# Nanobody variants against Panagrolaimus L-dopachrome isomerase

The target is L-dopachrome isomerase from Panagrolaimus.

Target sequence: MPIVKLYTNHKVTANFGKDFSAFLSTTLNKPSSGLFVIVKDQEALTLGGESDDRIVVLELKAVGILNNTSNIGYARAITEYLTQCIDVKPERCIIDFVLLDPAFIGRQGTTVEELLKIEK

Starting nanobody (VHH), numbered sequentially along the chain: QVQLVESGGGLVQAGGSLRLSCAASGFTHGITSMAWFRRAPGKEREFVAAILFRINFAFYTDSVKGRFTISRDHAKNTVSLQMNSLRPEDTAVYYCAARERNSRSKTWSYYWGQGTRVTVSA

The predicted pose of the binder on its target:
Amino acid sequence: MPIVKLYTNHKVTANFGKDFSAFLSTTLNKPSSGLFVIVKDQEALTLGGESDDRIVVLELKAVGILNNTSNIGYARAITEYLTQCIDVKPERCIIDFVLLDPAFIGRQGTTVEELLKIEK
Amino acid sequence: QVQLVESGGGLVQAGGSLRLSCAASGFTHGITSMAWFRRAPGKEREFVAAILFRINFAFYTDSVKGRFTISRDHAKNTVSLQMNSLRPEDTAVYYCAARERNSRSKTWSYYWGQGTRVTVSA
């Protein structure tokens, strides 16, 4: 279950979150129903001491799908998408990949680790 | 030699349809996506639609969603833009673009076609 948070100093459209979720569903090969997408636009952001040009910081937290090989593919697809949608330069689009431990994620009153045992 | 050639533009009444095509030739292996942009009289060029090749994903600017469809034809090495329910504000020169990623600089650059004119009358 990916948990995704996007920060940008740019104002995005009302549909951006839904559209980004559909893109991420394809990119991560995960159903949209399992994606949590949080969008924080118009944030006060600084990169390299500069705030005037567009910035995107993306936190992508997930169980089981993240490693260096896969993350290269994810980063390429996500950066290509966001440079079009937000008109951000690739060097100002930063992705923080966080591998989650299923024992430390709560869902449905229990842990994801326990839920995975039931699905077996 | 790298070439992008647009076709299918013309004059159409509001509510009508047009299909634009872009033939790509002379490219080596490195294209990551193809896109359509448009420039209306007196305005800046704006993004319309793109298709990302690696993951086969199409996406659109808000004003054309549900009306325009981008597709890739591998057999003819073409990308098409089906434009339905056209409005006068869709009047523009439409440009095909192909995007190539430079692996050393980590940047994307566009190659551009010459454009095809679409006029939508009221």

All structures and binding outcomes here are computed predictions, and none has been checked by experiment.

## 1. F to L at position 57

Changing F to L at position 57, in the nanobody's CDR2, gives a large predicted loss in binding. In the starting design, the ring rests against target A22, F23, T26 and Y81. With leucine, the complex cannot be modelled reliably. Leucine is still hydrophobic, so this helical patch probably needs the breadth of a ring. The starting design remains the parent.

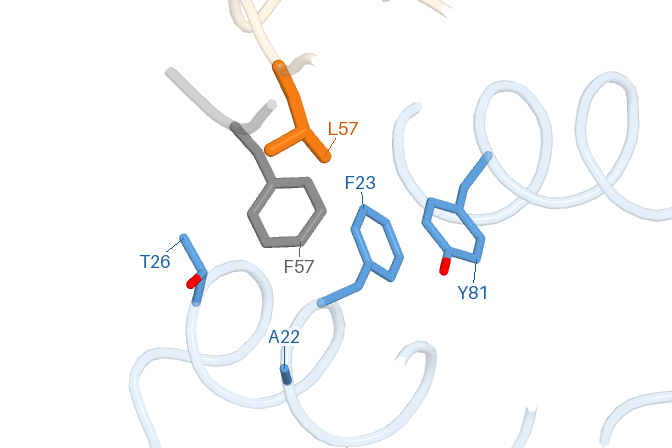
F to L at position 57, with the old side chain in gray, the new one in orange, and target A22, F23, T26 and Y81 in blue. Throughout, dashed lines are the polar contacts of just the one model drawn; the text counts only contacts that most of the models share.

## 2. I to V at position 55

With I to V at position 55, also in CDR2, the design is predicted to bind better. Isoleucine lies against target F23, whereas valine meets target T27, and binder L52 picks up a contact with target Y81. Trimming one carbon may let the loop settle more comfortably against the helices. This design becomes the parent.

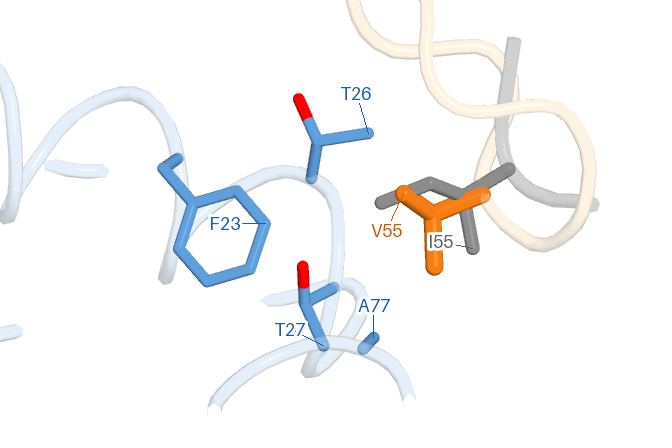
I to V at position 55, beside target F23, T26, T27 and A77.

## 3. T to S at position 32 and S to R at position 33

This design pairs T to S at position 32 with S to R at position 33, both in CDR1, and predicted affinity falls sharply. Both parent residues hydrogen bond to target E80, while the variant has no dependable placement on the target. Arginine might seem a natural partner for glutamate, but it may be too long for the space serine occupies. The pair does not show which change is responsible.

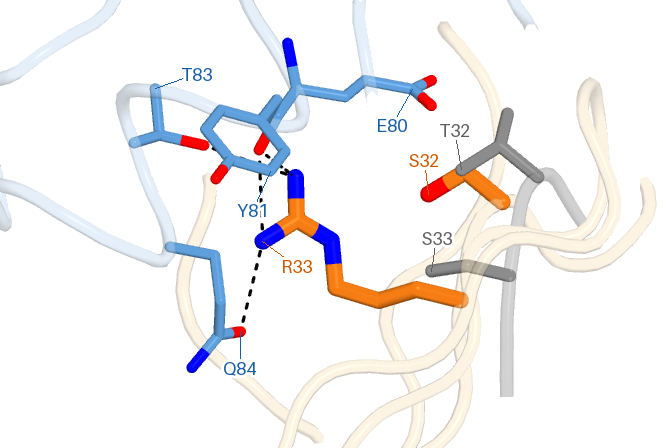
T to S at position 32 and S to R at position 33, near target E80, Y81, T83 and Q84.

## 4. F to Y at position 59 and R to Y at position 101

Combining F to Y at position 59 in CDR2 with R to Y at position 101 in CDR3 is predicted to improve binding. Position 59 covers target Y81, Q84 and C85 with either ring. Binder R101 holds a positive charge near target R76, whereas Y101 packs against that arginine. Binder W108 also gains contact with R76 and a hydrogen bond to target E80.

Trading repulsion for aromatic packing is a plausible explanation, although neither change is tested alone. Both carry forward in the new parent.

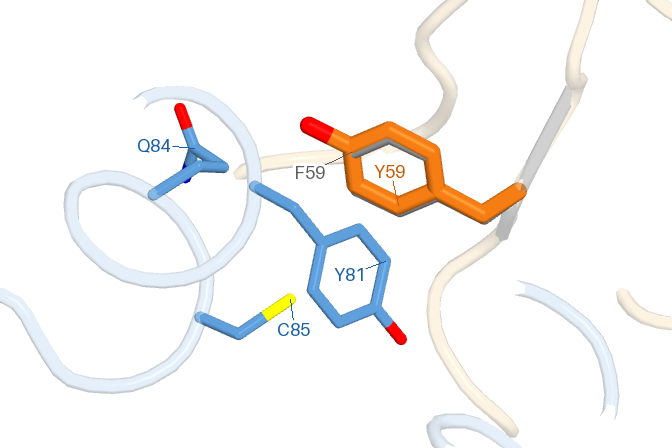
F to Y at position 59, with target Y81, Q84 and C85.

## 5. R to Y at position 54 and F to S at position 57

In CDR2, R to Y at position 54 together with F to S at position 57 produces a large predicted loss. The parent's R54 touches target G73 and sits close to the like-charged R76, while its F57 covers target A22, F23 and T26. No trustworthy complex emerges for the variant. Losing the ring at 57 is a likely cause, given design 1, so this says little about tyrosine at 54.

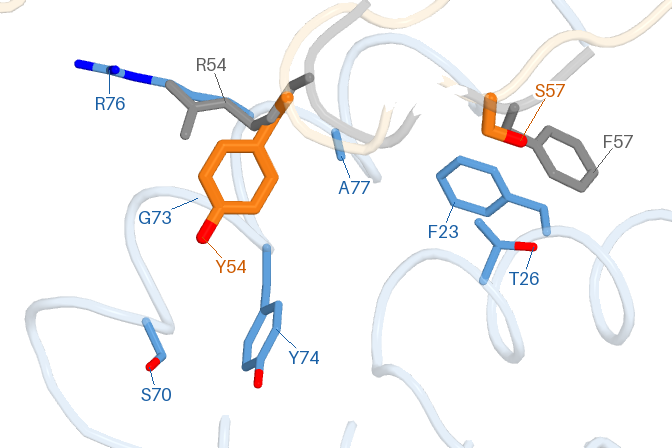
R to Y at position 54 and F to S at position 57, among target residues including F23, T26, G73 and R76.

## 6. R to S at position 54

When the only change is R to S at position 54, predicted affinity rises. Serine gives up the contact with target G73 and just grazes target A77, but it also takes a positive charge away from target R76. The benefit presumably comes from relieving repulsion, which can help even with little new contact. The parent now carries V55, Y59, Y101 and S54.

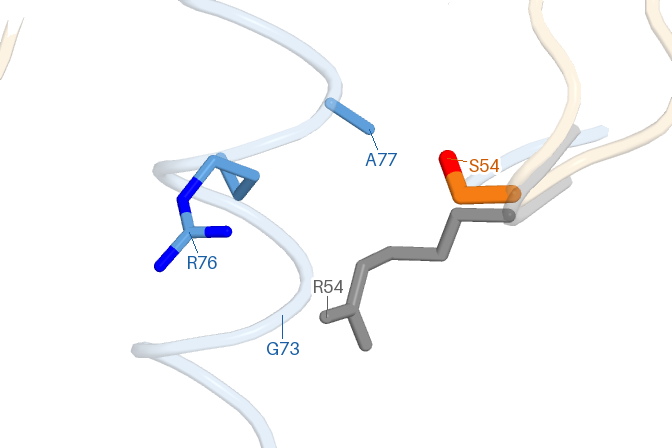
R to S at position 54, next to target G73, R76 and A77.

## 7. S to R at position 54 and R to S at position 99

A design with S to R at position 54 and, in CDR3, R to S at position 99 is predicted to bind far worse. The parent's R99 lies along target E80, forms a salt bridge with it, and hydrogen bonds to its backbone and to target T83. The variant's binding mode is uncertain. It restores the charge removed in design 6 and shortens a well-connected side chain, so both changes may contribute.

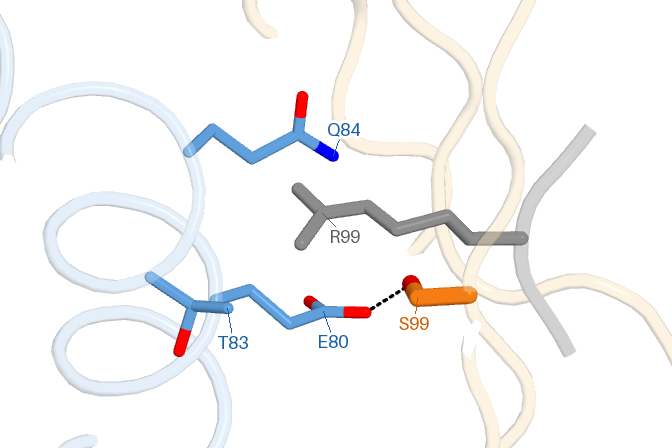
R to S at position 99, with target E80, T83 and Q84.

## 8. W to Y at position 108

Changing W to Y at position 108 in CDR3 is predicted to impair binding severely. Tryptophan spans target R76, T79, E80 and P90 and hydrogen bonds to E80. Tyrosine keeps only the packing against E80 and P90. Although it is also aromatic, its smaller ring apparently cannot cover the same stretch of helix and neighbouring loop.

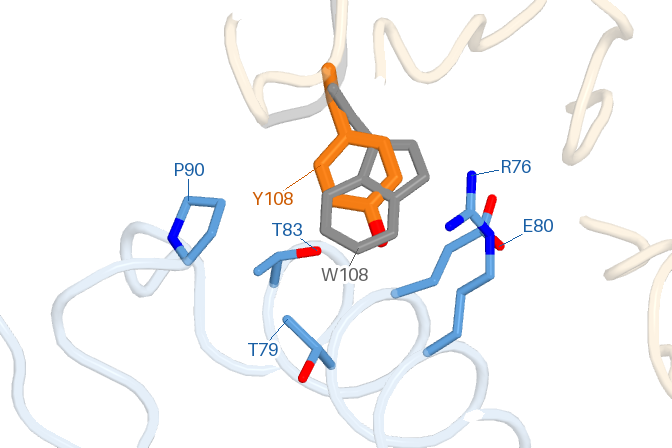
W to Y at position 108, with target R76, T79, E80, T83 and P90.

## 9. Y to I at position 110

Further along CDR3, Y to I at position 110 brings a predicted loss. The tyrosine hydrogen bonds to target Q84, whereas isoleucine has no polar side-chain group and makes no lasting contact. The bond from binder W108 to target E80 disappears too, suggesting that Y110 helps position the loop.

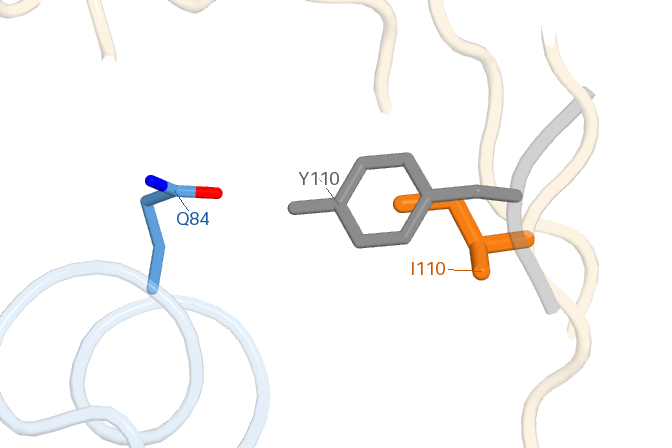
Y to I at position 110, beside target Q84.

## 10. Y to I at position 101

With Y to I at position 101, predicted affinity falls. Tyrosine rests against target R76, but isoleucine only brushes it. An aromatic face generally pairs well with arginine's flat, charged end, and a branched aliphatic side chain seems a poor substitute here.

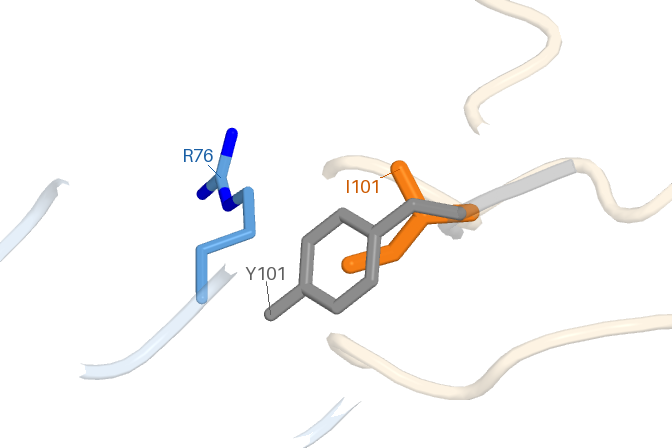
Y to I at position 101, beside target R76.

## 11. Y to N at position 101

The design with Y to N at position 101 is predicted to bind worse. Asparagine scarcely reaches target R76, the tyrosine's packing partner. Binder T32 gains a hydrogen bond to R76, while binder W108 loses its bond to target E80. Together with design 10, this suggests that Y101 offers more than the absence of a positive charge.

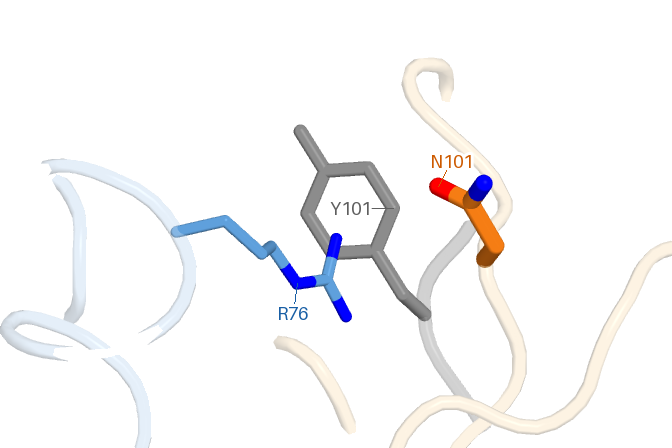
Y to N at position 101, near target R76.

## 12. Y to F at position 59 and R to Y at position 99

Pairing Y to F at position 59 with R to Y at position 99 is predicted to impair binding. F59 retains the contacts with target Y81, Q84 and C85. Y99 still touches target E80 and hydrogen bonds to T83, but lacks arginine's salt bridge and backbone bond. Binder W108 and Y110 also lose their hydrogen bonds to target E80 and Q84, respectively. The contacts point toward position 99, though the changes are not separated.

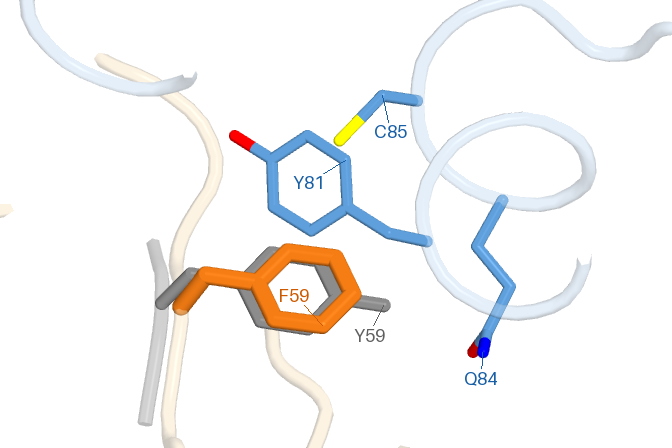
Y to F at position 59, against target Y81, Q84 and C85.

## 13. T to H at position 32

Back in CDR1, T to H at position 32 causes a steep fall in predicted affinity. Threonine hydrogen bonds to target E80, and with histidine the nanobody cannot be placed with any certainty. The ring may be too bulky for a spot that suits a small hydroxyl side chain.

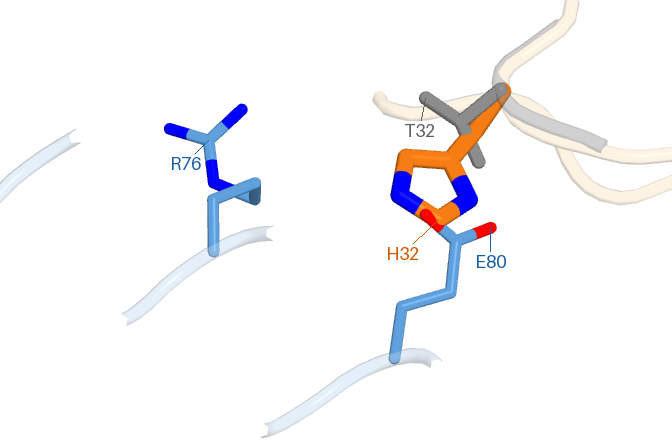
T to H at position 32, with the variant laid onto the parent's pose near target R76 and E80.

## 14. T to S at position 32 and W to Y at position 108

Together, T to S at position 32 and W to Y at position 108 give a large predicted loss. Serine preserves threonine's hydrogen bond to target E80. Y108 keeps only target P90 from tryptophan's broad footprint, and binder Y110 loses its bond to target Q84. Design 8 shows that the change at 108 can cause a large loss alone, so the effect of S32 remains open.

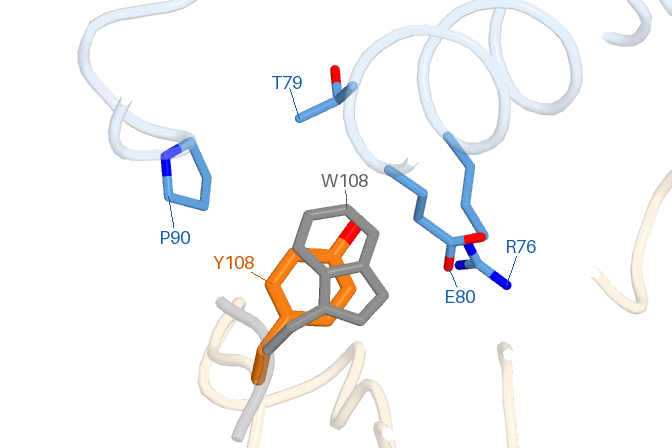
W to Y at position 108, near target R76, T79, E80 and P90.

## 15. R to T at position 99

With R to T at position 99, the design is predicted to bind much worse. Threonine still touches target E80, but the salt bridge and the hydrogen bonds to the E80 backbone and T83 are gone. Binder W108 and Y110 lose their hydrogen bonds to the target as well. The long arginine appears to support a wider network across CDR3.

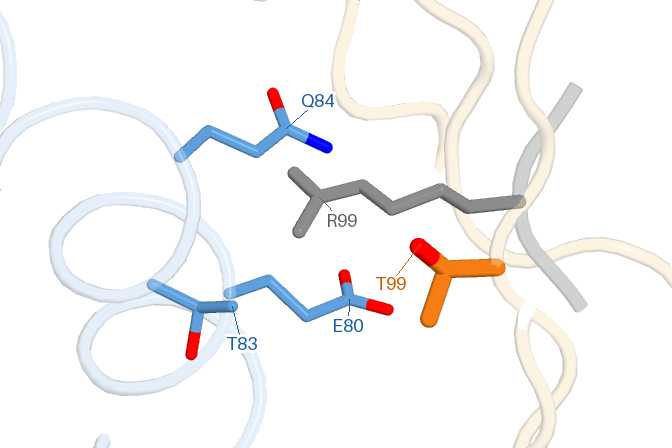
R to T at position 99, with target E80, T83 and Q84.

## 16. Y to F at position 101 and W to Y at position 108

This design combines Y to F at position 101 with W to Y at position 108, and predicted affinity falls. F101 does not maintain tyrosine's contact with target R76. Y108 meets target E80, T83 and P90 but gives up R76, T79 and the hydrogen bond to E80, and binder R99 no longer packs against E80. The loss is milder than with Y108 alone, which the contacts do not clearly explain.

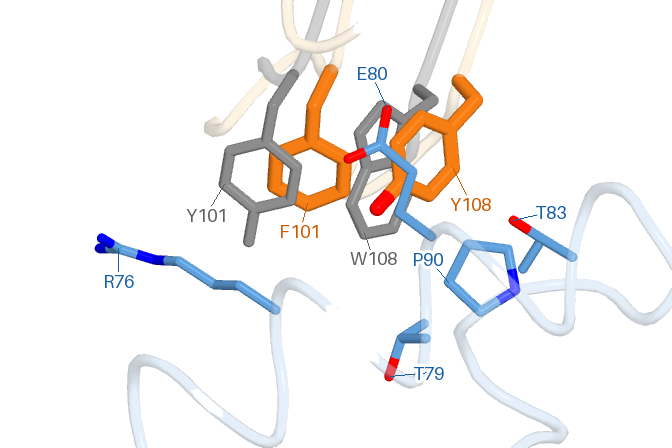
Y to F at position 101 and W to Y at position 108, with target R76, T79, E80, T83 and P90.

## 17. R to K at position 99

Changing R to K at position 99 yields a predicted loss. Lysine keeps the positive charge and still lies against target E80, yet reproduces neither the salt bridge nor the hydrogen bonds to the E80 backbone and T83. It fares better than threonine, but the reach and shape of arginine's guanidinium group seem to matter beyond charge.

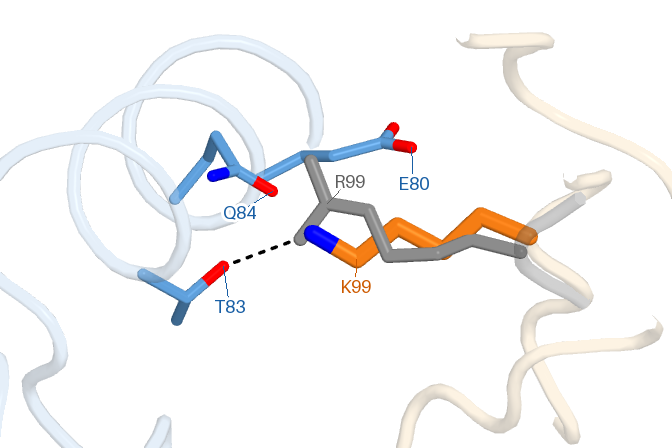
R to K at position 99, near target E80, T83 and Q84.

## 18. W to Y at position 108 and Y to N at position 110

Making both W to Y at position 108 and Y to N at position 110 is predicted to impair binding greatly. Tryptophan's broad contact shrinks to a glancing touch on target R76, and N110 does not replace the hydrogen bond to target Q84. Binder R99 loses its bond to the target E80 backbone, and binder Y101 stops packing against R76, suggesting that much of CDR3 loosens.

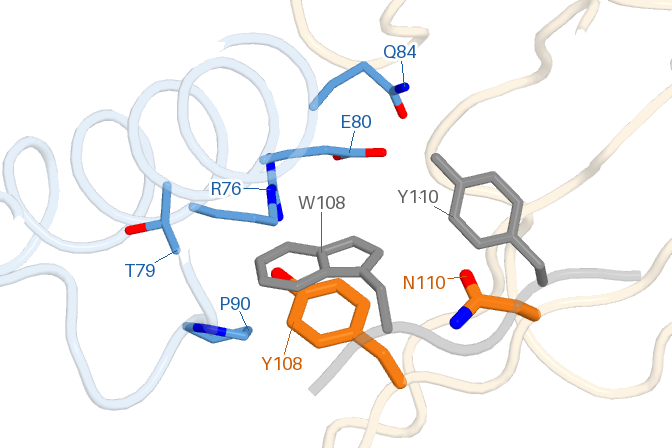
W to Y at position 108 and Y to N at position 110, with target R76, T79, E80, Q84 and P90.

## What the predictions favor

Design 6 is the best of the series and is predicted to bind far better than the start. It carries R to S at position 54, I to V at position 55, F to Y at position 59 and R to Y at position 101, and its interface is modelled with confidence.

Final sequence: QVQLVESGGGLVQAGGSLRLSCAASGFTHGITSMAWFRRAPGKEREFVAAILFSVNFAYYTDSVKGRFTISRDHAKNTVSLQMNSLRPEDTAVYYCAAREYNSRSKTWSYYWGQGTRVTVSA

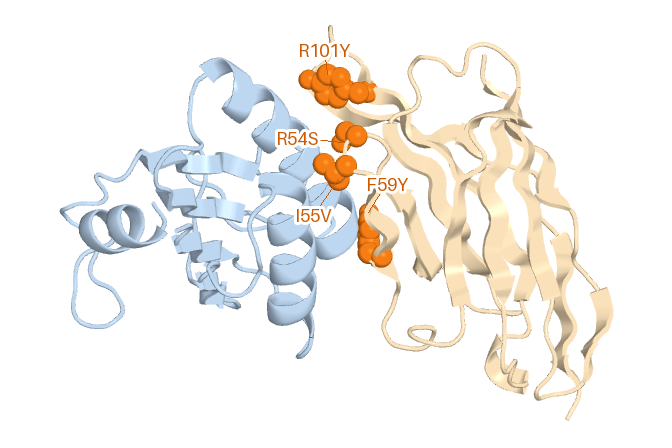
The whole final complex, with the target in pale blue, the binder in pale orange and side chains that differ from the start as orange spheres.

The predictions favor a binder that surrounds target E80 with polar partners: small hydroxyl side chains at 32 and 33, arginine at 99 and tryptophan at 108. Tyrosine is preferred at 101, against target R76, and at 110, where it hydrogen bonds to target Q84.

In CDR2, they favor phenylalanine at 57 over target A22, F23 and T26, a compact valine at 55 beside target T27, and an aromatic ring at 59 across target Y81, Q84 and C85. Binder L52 and F47 add packing and binder K65 forms a salt bridge with target D19, although these positions are never varied.

The things to avoid are positive charge at 54 or 101 near target R76, extra bulk around 32 and 33, and even conservative-looking replacements for F57, R99 or W108.